The surface this antibody covers runs from a charged helix across to the neighboring strands, with hydrophobic side chains in between. It belongs to an anti-sigma factor antagonist from the PVC group of bacteria.

Target sequence: MALVLKVVESKPRVFMVSLTGKLDSATYPALEEKIDYLISEGGAKVITLDLAELEFISSMGVRVMFKAKKDLARTGGSLFLARVPPPVAKVLEIISALPSMRIFSSVEELDAYLAKMQKEPGGA

Starting antibody Fv: VH: EVQLQESGPGLVKPSETLSLTCTVSGFSVRHSRVSWVRQPPGKGLEWLGVMRSRGRTTYNSVFKSRLTISKDNSKNQVSLKLSSVTAADTAVYYCARDDFILDALLYWGQGTLVTVSS VL: DIVLTQSPDSLAVSLGERATINCRASESVTVRDITALHWFQQKPGQPPKLLIYRGSDRASGIPDRFSGSGSRTDFTLTISSLQAEDVAVYYCHQSFSEPQTFGGGTKVEIK

The predicted pose of the binder on its target:
Amino acid sequence: MALVLKVVESKPRVFMVSLTGKLDSATYPALEEKIDYLISEGGAKVITLDLAELEFISSMGVRVMFKAKKDLARTGGSLFLARVPPPVAKVLEIISALPSMRIFSSVEELDAYLAKMQKEPGGA
Amino acid sequence: EVQLQESGPGLVKPSETLSLTCTVSGFSVRHSRVSWVRQPPGKGLEWLGVMRSRGRTTYNSVFKSRLTISKDNSKNQVSLKLSSVTAADTAVYYCARDDFILDALLYWGQGTLVTVSS
Amino acid sequence: DIVLTQSPDSLAVSLGERATINCRASESVTVRDITALHWFQQKPGQPPKLLIYRGSDRASGIPDRFSGSGSRTDFTLTISSLQAEDVAVYYCHQSFSEPQTFGGGTKVEIK
Repeated sequence: MALVLKVVESKPRVFMVSLTGKLDSATYPALEEKIDYLISEGGAKVITLDLAELEFISSMGVRVMFKAKKDLARTGGSLFLARVPPPVAKVLEIISALPSMRIFSSVEELDAYLAKMQKEPGGA
Repeated sequence: EVQLQESGPGLVKPSETLSLTCTVSGFSVRHSRVSWVRQPPGKGLEWLGVMRSRGRTTYNSVFKSRLTISKDNSKNQVSLKLSSVTAADTAVYYCARDDFILDALLYWGQGTLVTVSS
Repeated sequence: DIVLTQSPDSLAVSLGERATINCRASESVTVRDITALHWFQQKPGQPPKLLIYRGSDRASGIPDRFSGSGSRTDFTLTISSLQAEDVAVYYCHQSFSEPQTFGGGTKVEIK
């Protein structure tokens, strides 16, 4: 199964990237390219990866997430995850990635958090 | 403002190599994807291939044996070479860029006509 | 490769009337609810201009009379009330898989 990506800019420099399919050694370059573009040319402050339709993630996929988090942090930005399916959550747990990632269970929870961040600059 | 401009010889002899350059401004080829598309006079559009931000290319299988796409990140240019040309390769050649948000070829150059003739 | 077949090849429509253009893909260009099928308008001497992306979303600045519908293999571009400026060739395009492909085009003229 290929990886299909959809980007929505909910506010200036605030992006949601929805992932459908498999994020593995064959497909991770597509996600990396998209994120690199959003950061370098899109000026992204916040990128949220919406994983509701993600079927599988490999260690290479997790590495892309960590790289994105690091790249965003250089300009004070943040990477978030939303709607992580149980099979994907299990991989993140095994790789010990869960403590390093802020994860939201719903779009409503994410939106509430983002609204609070704008009212209280410097939140994380 | 995003702009793409194709340049190169307008006339190429049969059996020789067609060489074109797409020079872009308002964005970086280092971080973007650029496709080449051609249109023979009076005919439809043909996708030729894509140069990705990390340097990987994919070519239309019909042209794969004759086609090379390359880039120069420092000059913000993507180049096309098509070897062993015939009259069938006479076309307007376009470079175009995906919008990563829309996932569609939103930005196009004006195109350049290349005629293959003796 | 995914083949896109447009119909009709040409279409004559009276001003203010509806024009309908079909595009059929040889394989699905939709995964779940994400469609990688786009529509372009091309006037003589100009590059193609994006009208509709992802099957049904209008690009910025495109009038409401242009709409796209369909999914998987069957797609339609509709111009609800043809204007003189809409005389052009229209192409469907898929970016679902590489090589990307275009339909053969549909020429729209005023009757």

All structures and binding effects here come from computation, not experiment. Antibody residues carry HC (heavy chain) or LC (light chain) and are numbered sequentially along each chain; unprefixed residues are the target's. Each step mutates the incumbent, the best design so far.

## Step 1: HC I101F

Problem: HC I101, in CDR-H3, packs against V7 and F15. How does an aromatic ring fare here?

Solution: It brings a predicted loss. HC F101 keeps V7 but loses F15, and the antibody shifts, giving up hydrogen bonds to E33 and E41 while making other contacts. The flat ring probably fits this patch less well than a branched chain.

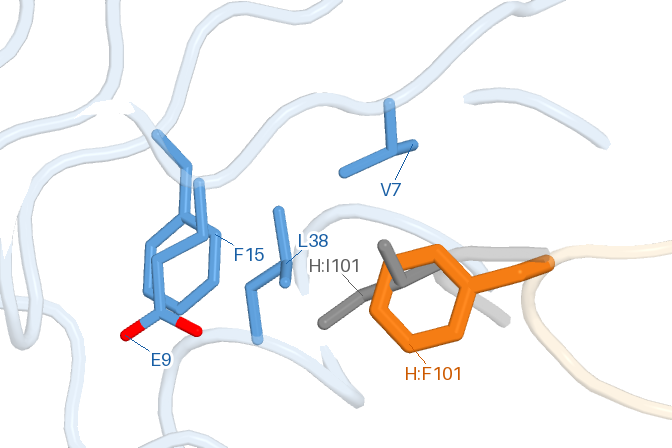
HC I101F near V7, F15 and L38, with the old side chain gray, the new one orange and target residues blue. These views use one predicted model apiece and draw its polar contacts as dashes; the text follows the consensus of the predictions, so the two can differ.

## Step 2: HC D103G

Problem: HC D103, also in CDR-H3, forms a salt bridge with K34. What happens without its side chain?

Solution: The predicted loss is large, and no reliable pose emerges. Glycine cannot pair with the lysine and may also loosen the loop.

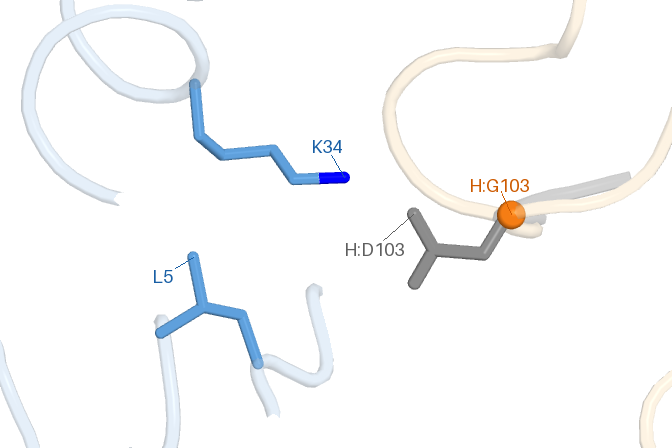
HC D103G overlaid on the incumbent's pose, beside L5 and K34.

## Step 3: HC S53R

Problem: HC S53, in CDR-H2, packs on E33 and hydrogen-bonds to it through both backbone and side chain. Does arginine suit the spot?

Solution: A large predicted loss follows, with the binding mode uncertain. The charge complements this acidic stretch, so bulk is the likelier obstacle.

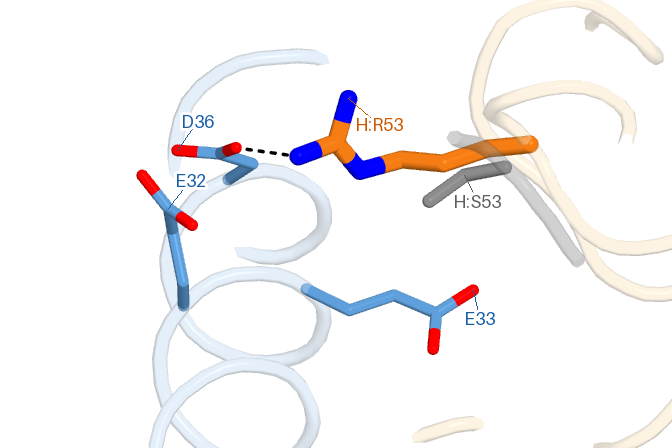
HC S53R beside E32, E33 and D36.

## Step 4: HC unchanged, LC R32Y

Problem: LC R32, in CDR-L1, packs on T20 and E53, hydrogen-bonds to the E53 backbone, and forms salt bridges with E53 and E55. Can tyrosine stand in?

Solution: The swap is a predicted loss, and the variant cannot be placed with confidence. A neutral ring probably serves these glutamates less well than a flexible positive side chain.

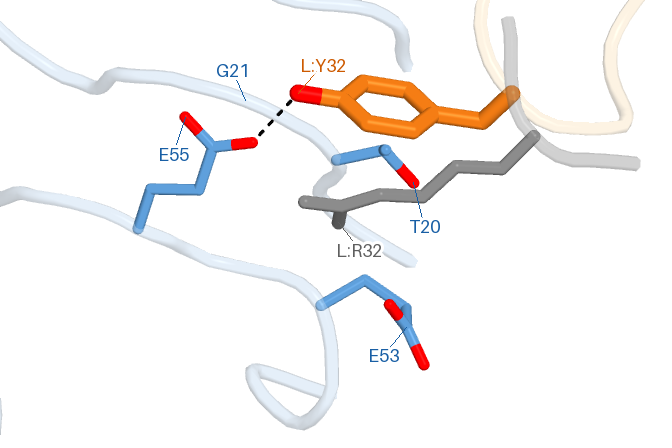
LC R32Y near T20, E53 and E55.

## Step 5: LC R54Q

Problem: LC R54, in CDR-L2, lies against K6. What does neutral glutamine do beside this lysine?

Solution: It gives a predicted loss. LC Q54 only grazes K6, suggesting that arginine's reach is worth more than any relief from like charges.

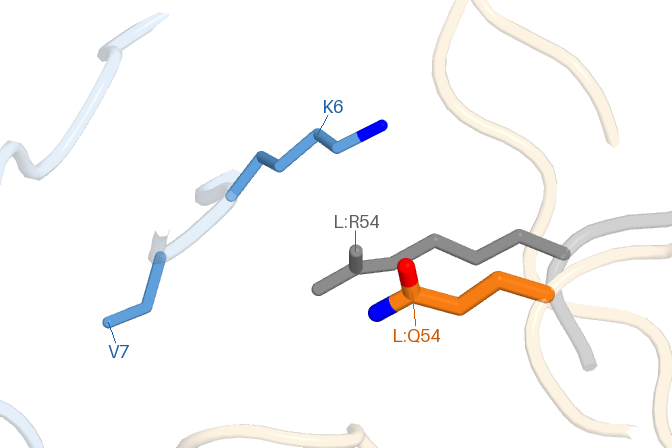
LC R54Q beside K6 and V7.

## Step 6: HC I101Y

Problem: HC I101 still rests on V7 and F15. How does tyrosine compare?

Solution: Here the predicted loss is large, leaving no trustworthy pose. Tyrosine may repeat phenylalanine's shape problem while adding the cost of burying a hydroxyl.

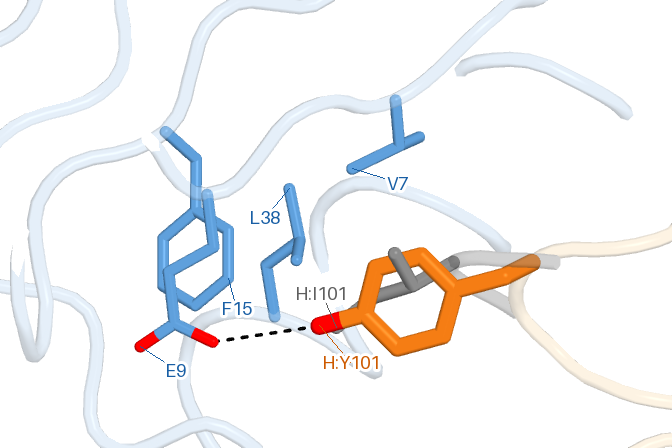
HC I101Y near V7, F15 and L38.

## Step 7: HC R54I

Problem: HC R54, in CDR-H2, packs on E32 and forms a salt bridge with it. What if it becomes hydrophobic?

Solution: Predicted binding is about the same, and the incumbent stays. HC I54 just brushes P29, E32 and E33. HC S53 loses a hydrogen bond to E33 and HC I101 slips off V7, but HC H31 gains a hydrogen bond and packing with D36, which may compensate.

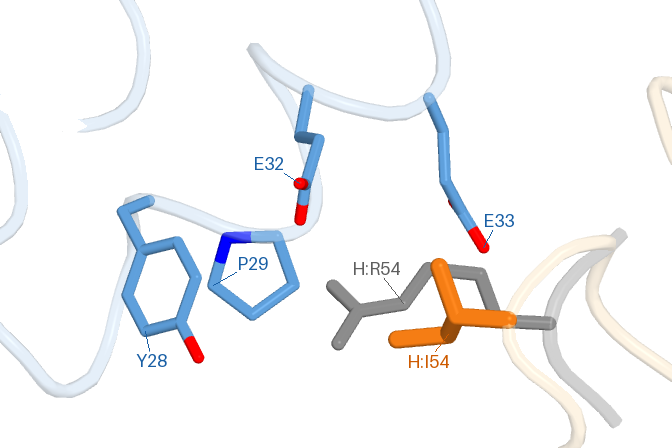
HC R54I near P29, E32 and E33.

## Step 8: HC S53G

Problem: HC S53 hydrogen-bonds to E33. How does glycine, with no side chain, do?

Solution: The prediction is essentially a tie, so serine remains. HC G53 makes no lasting target contact, which suggests that serine's bonds contribute little overall.

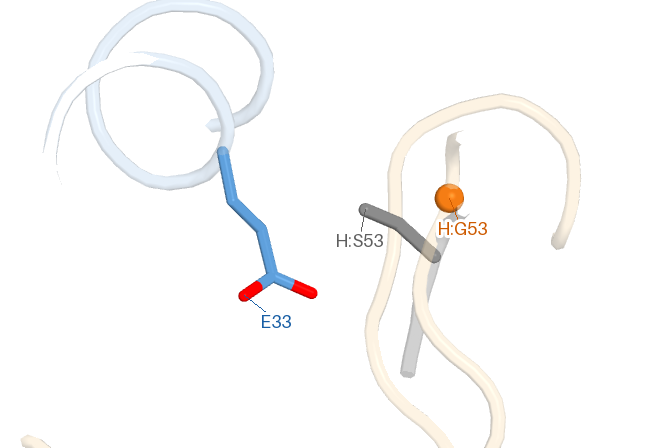
HC S53G beside E33.

## Step 9: HC R52K

Problem: HC R52, in CDR-H2, makes only glancing contact with E33. Does the choice of positive side chain matter?

Solution: Lysine delivers a predicted gain, and this variant becomes the incumbent. HC K52 touches E33 just as lightly, so the contacts do not explain the improvement.

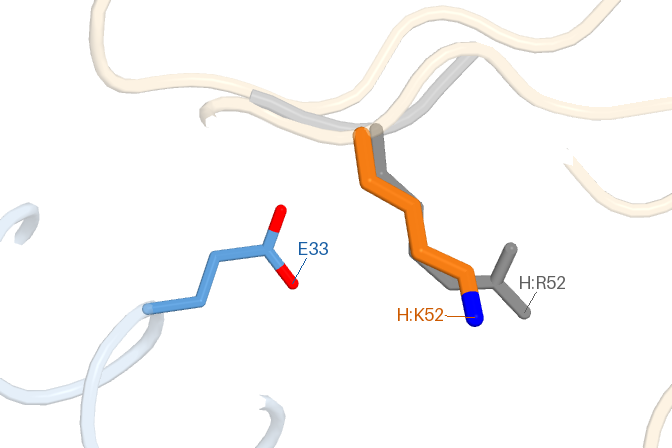
HC R52K beside E33.

## Step 10: HC S53T

Problem: HC S53 packs on and hydrogen-bonds to E33. What does threonine's extra methyl group do?

Solution: The result is a predicted loss, although HC T53 keeps the same contacts. They offer no explanation, but a branched side chain may strain a tight spot in the loop.

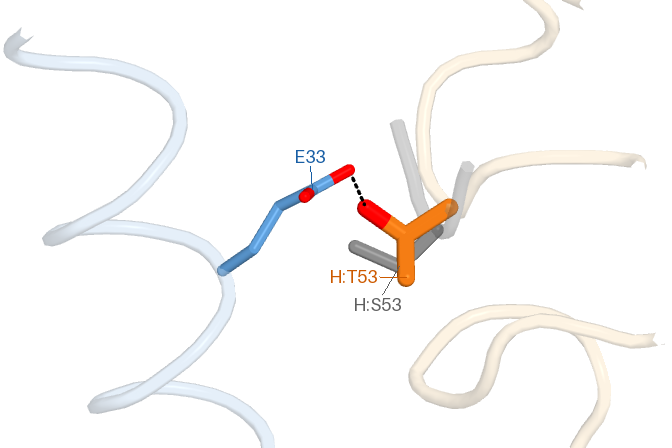
HC S53T beside E33.

## Step 11: HC F100L

Problem: In the incumbent, HC F100 of CDR-H3 packs on Y37, and its backbone hydrogen-bonds to K34. How does leucine compare?

Solution: It produces a large predicted gain and is carried forward. HC L100 keeps those contacts and adds packing on E33, while HC R97 gains a salt bridge with E41. The loop may be settling more snugly against the helix.

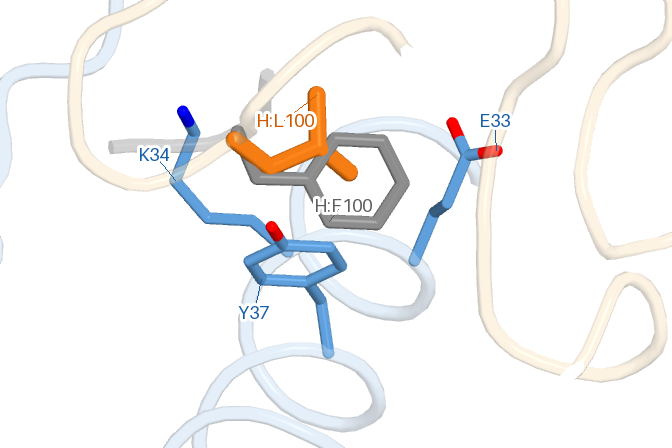
HC F100L among E33, K34 and Y37.

## Step 12: HC L100Y

Problem: HC L100 packs on E33 and Y37, with a backbone hydrogen bond to K34. What does a ring bearing a hydroxyl do here?

Solution: A further predicted gain makes this the incumbent. HC Y100 keeps leucine's contacts, adds packing on K34 and hydrogen-bonds to E33. That bond, which neither leucine's nor phenylalanine's side chain can make, plausibly explains the advantage.

The neighbors rearrange too. HC K52 now packs on E33 and HC R54 on E32, while HC S53 loses its backbone bond to E33. HC R33 gives up packing and a salt bridge with E33 and sits near the like-charged K34.

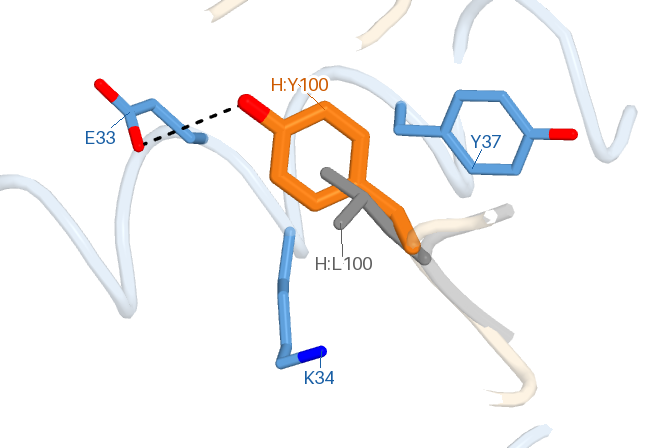
HC L100Y among E33, K34 and Y37.

## Step 13: HC D99S

Problem: HC D99, in CDR-H3, scarcely reaches Y37. Can serine take its place?

Solution: The mutation comes out as a predicted loss, with HC S99 making no steady contact. So little contact is lost that the cause is unclear; aspartate may help shape the loop.

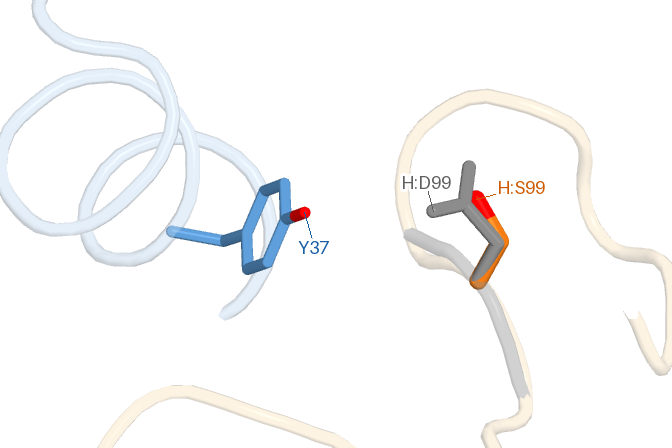
HC D99S near Y37.

## Step 14: HC K52N

Problem: HC K52 now packs on E33. How does shorter, neutral asparagine fare?

Solution: It registers a predicted loss. HC N52 still packs on E33, but HC R56 loses its contact with P29. Positive charge probably helps near the glutamate, though lysine's edge over arginine suggests shape matters too.

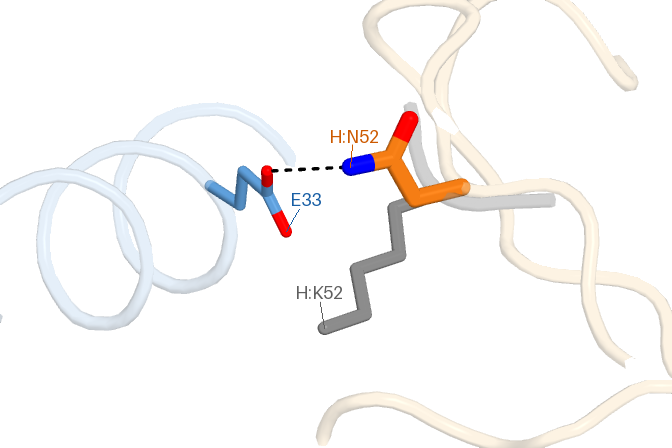
HC K52N beside E33.

## Step 15: HC I101V

Problem: In the incumbent, HC I101 packs on V7, F15, Y37 and L38. What follows from trimming it by one carbon?

Solution: Valine yields a predicted loss. It retains V7 and Y37 but misses F15 and L38. HC K52 also loses its packing on E33, and LC F96 its packing on V4, while HC D99 gains a hydrogen bond to Y37. Valine seems to underfill a pocket that the aromatic rings fit poorly.

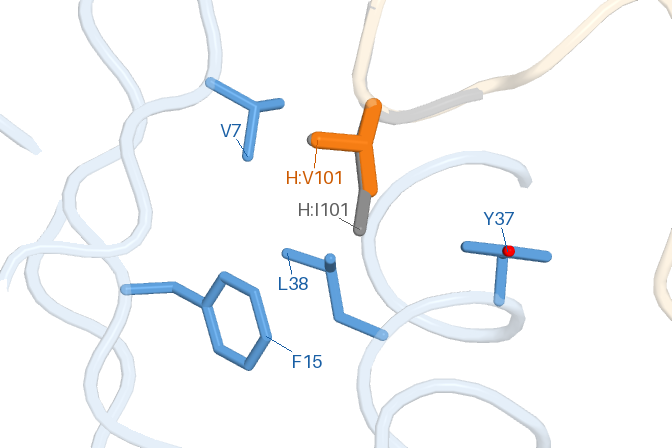
HC I101V among V7, F15, Y37 and L38.

## Step 16: HC S53E

Problem: HC S53 now only skims E33. What does glutamate do in its place?

Solution: It causes a large predicted loss, and the pose becomes uncertain. Repulsion from E33 is plausible, but arginine fared similarly, so size is probably the shared problem.

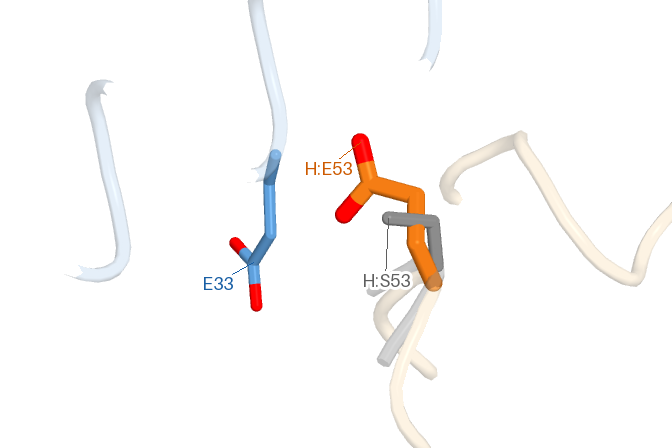
HC S53E beside E33.

## What this target wants

The best design comes from step 12 and carries HC R52K + F100Y. It shows a large predicted gain over the start, with a confidently modelled interface.

Final sequence: VH: EVQLQESGPGLVKPSETLSLTCTVSGFSVRHSRVSWVRQPPGKGLEWLGVMKSRGRTTYNSVFKSRLTISKDNSKNQVSLKLSSVTAADTAVYYCARDDYILDALLYWGQGTLVTVSS VL: DIVLTQSPDSLAVSLGERATINCRASESVTVRDITALHWFQQKPGQPPKLLIYRGSDRASGIPDRFSGSGSRTDFTLTISSLQAEDVAVYYCHQSFSEPQTFGGGTKVEIK

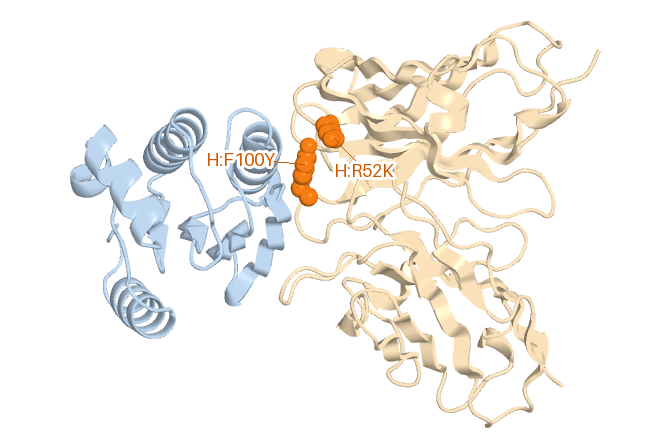
The final complex, with the target pale blue, the antibody pale orange and the changed side chains as orange spheres.

The predictions favor an interface centered on CDR-H3. Tyrosine at HC 100 lies along E33, K34 and Y37 and hydrogen-bonds to E33. Isoleucine at HC 101 fills the hydrophobic pocket of V7, F15, Y37 and L38. Aspartate is preferred at HC 103, where it pairs with K34, and at HC 99, despite little direct contact.

Facing the helix's acidic residues, the predictions favor lysine at HC 52 and a very small residue, serine or glycine, at HC 53. HC 54 accepts either arginine or isoleucine. The light chain does better with arginine at LC 32, beside E53, and at LC 54, along K6.

The predicted liabilities are aromatic rings or valine at HC 101, the larger side chains tried at HC 53, and removing the charged side chains at HC 52, HC 99, HC 103, LC 32 or LC 54.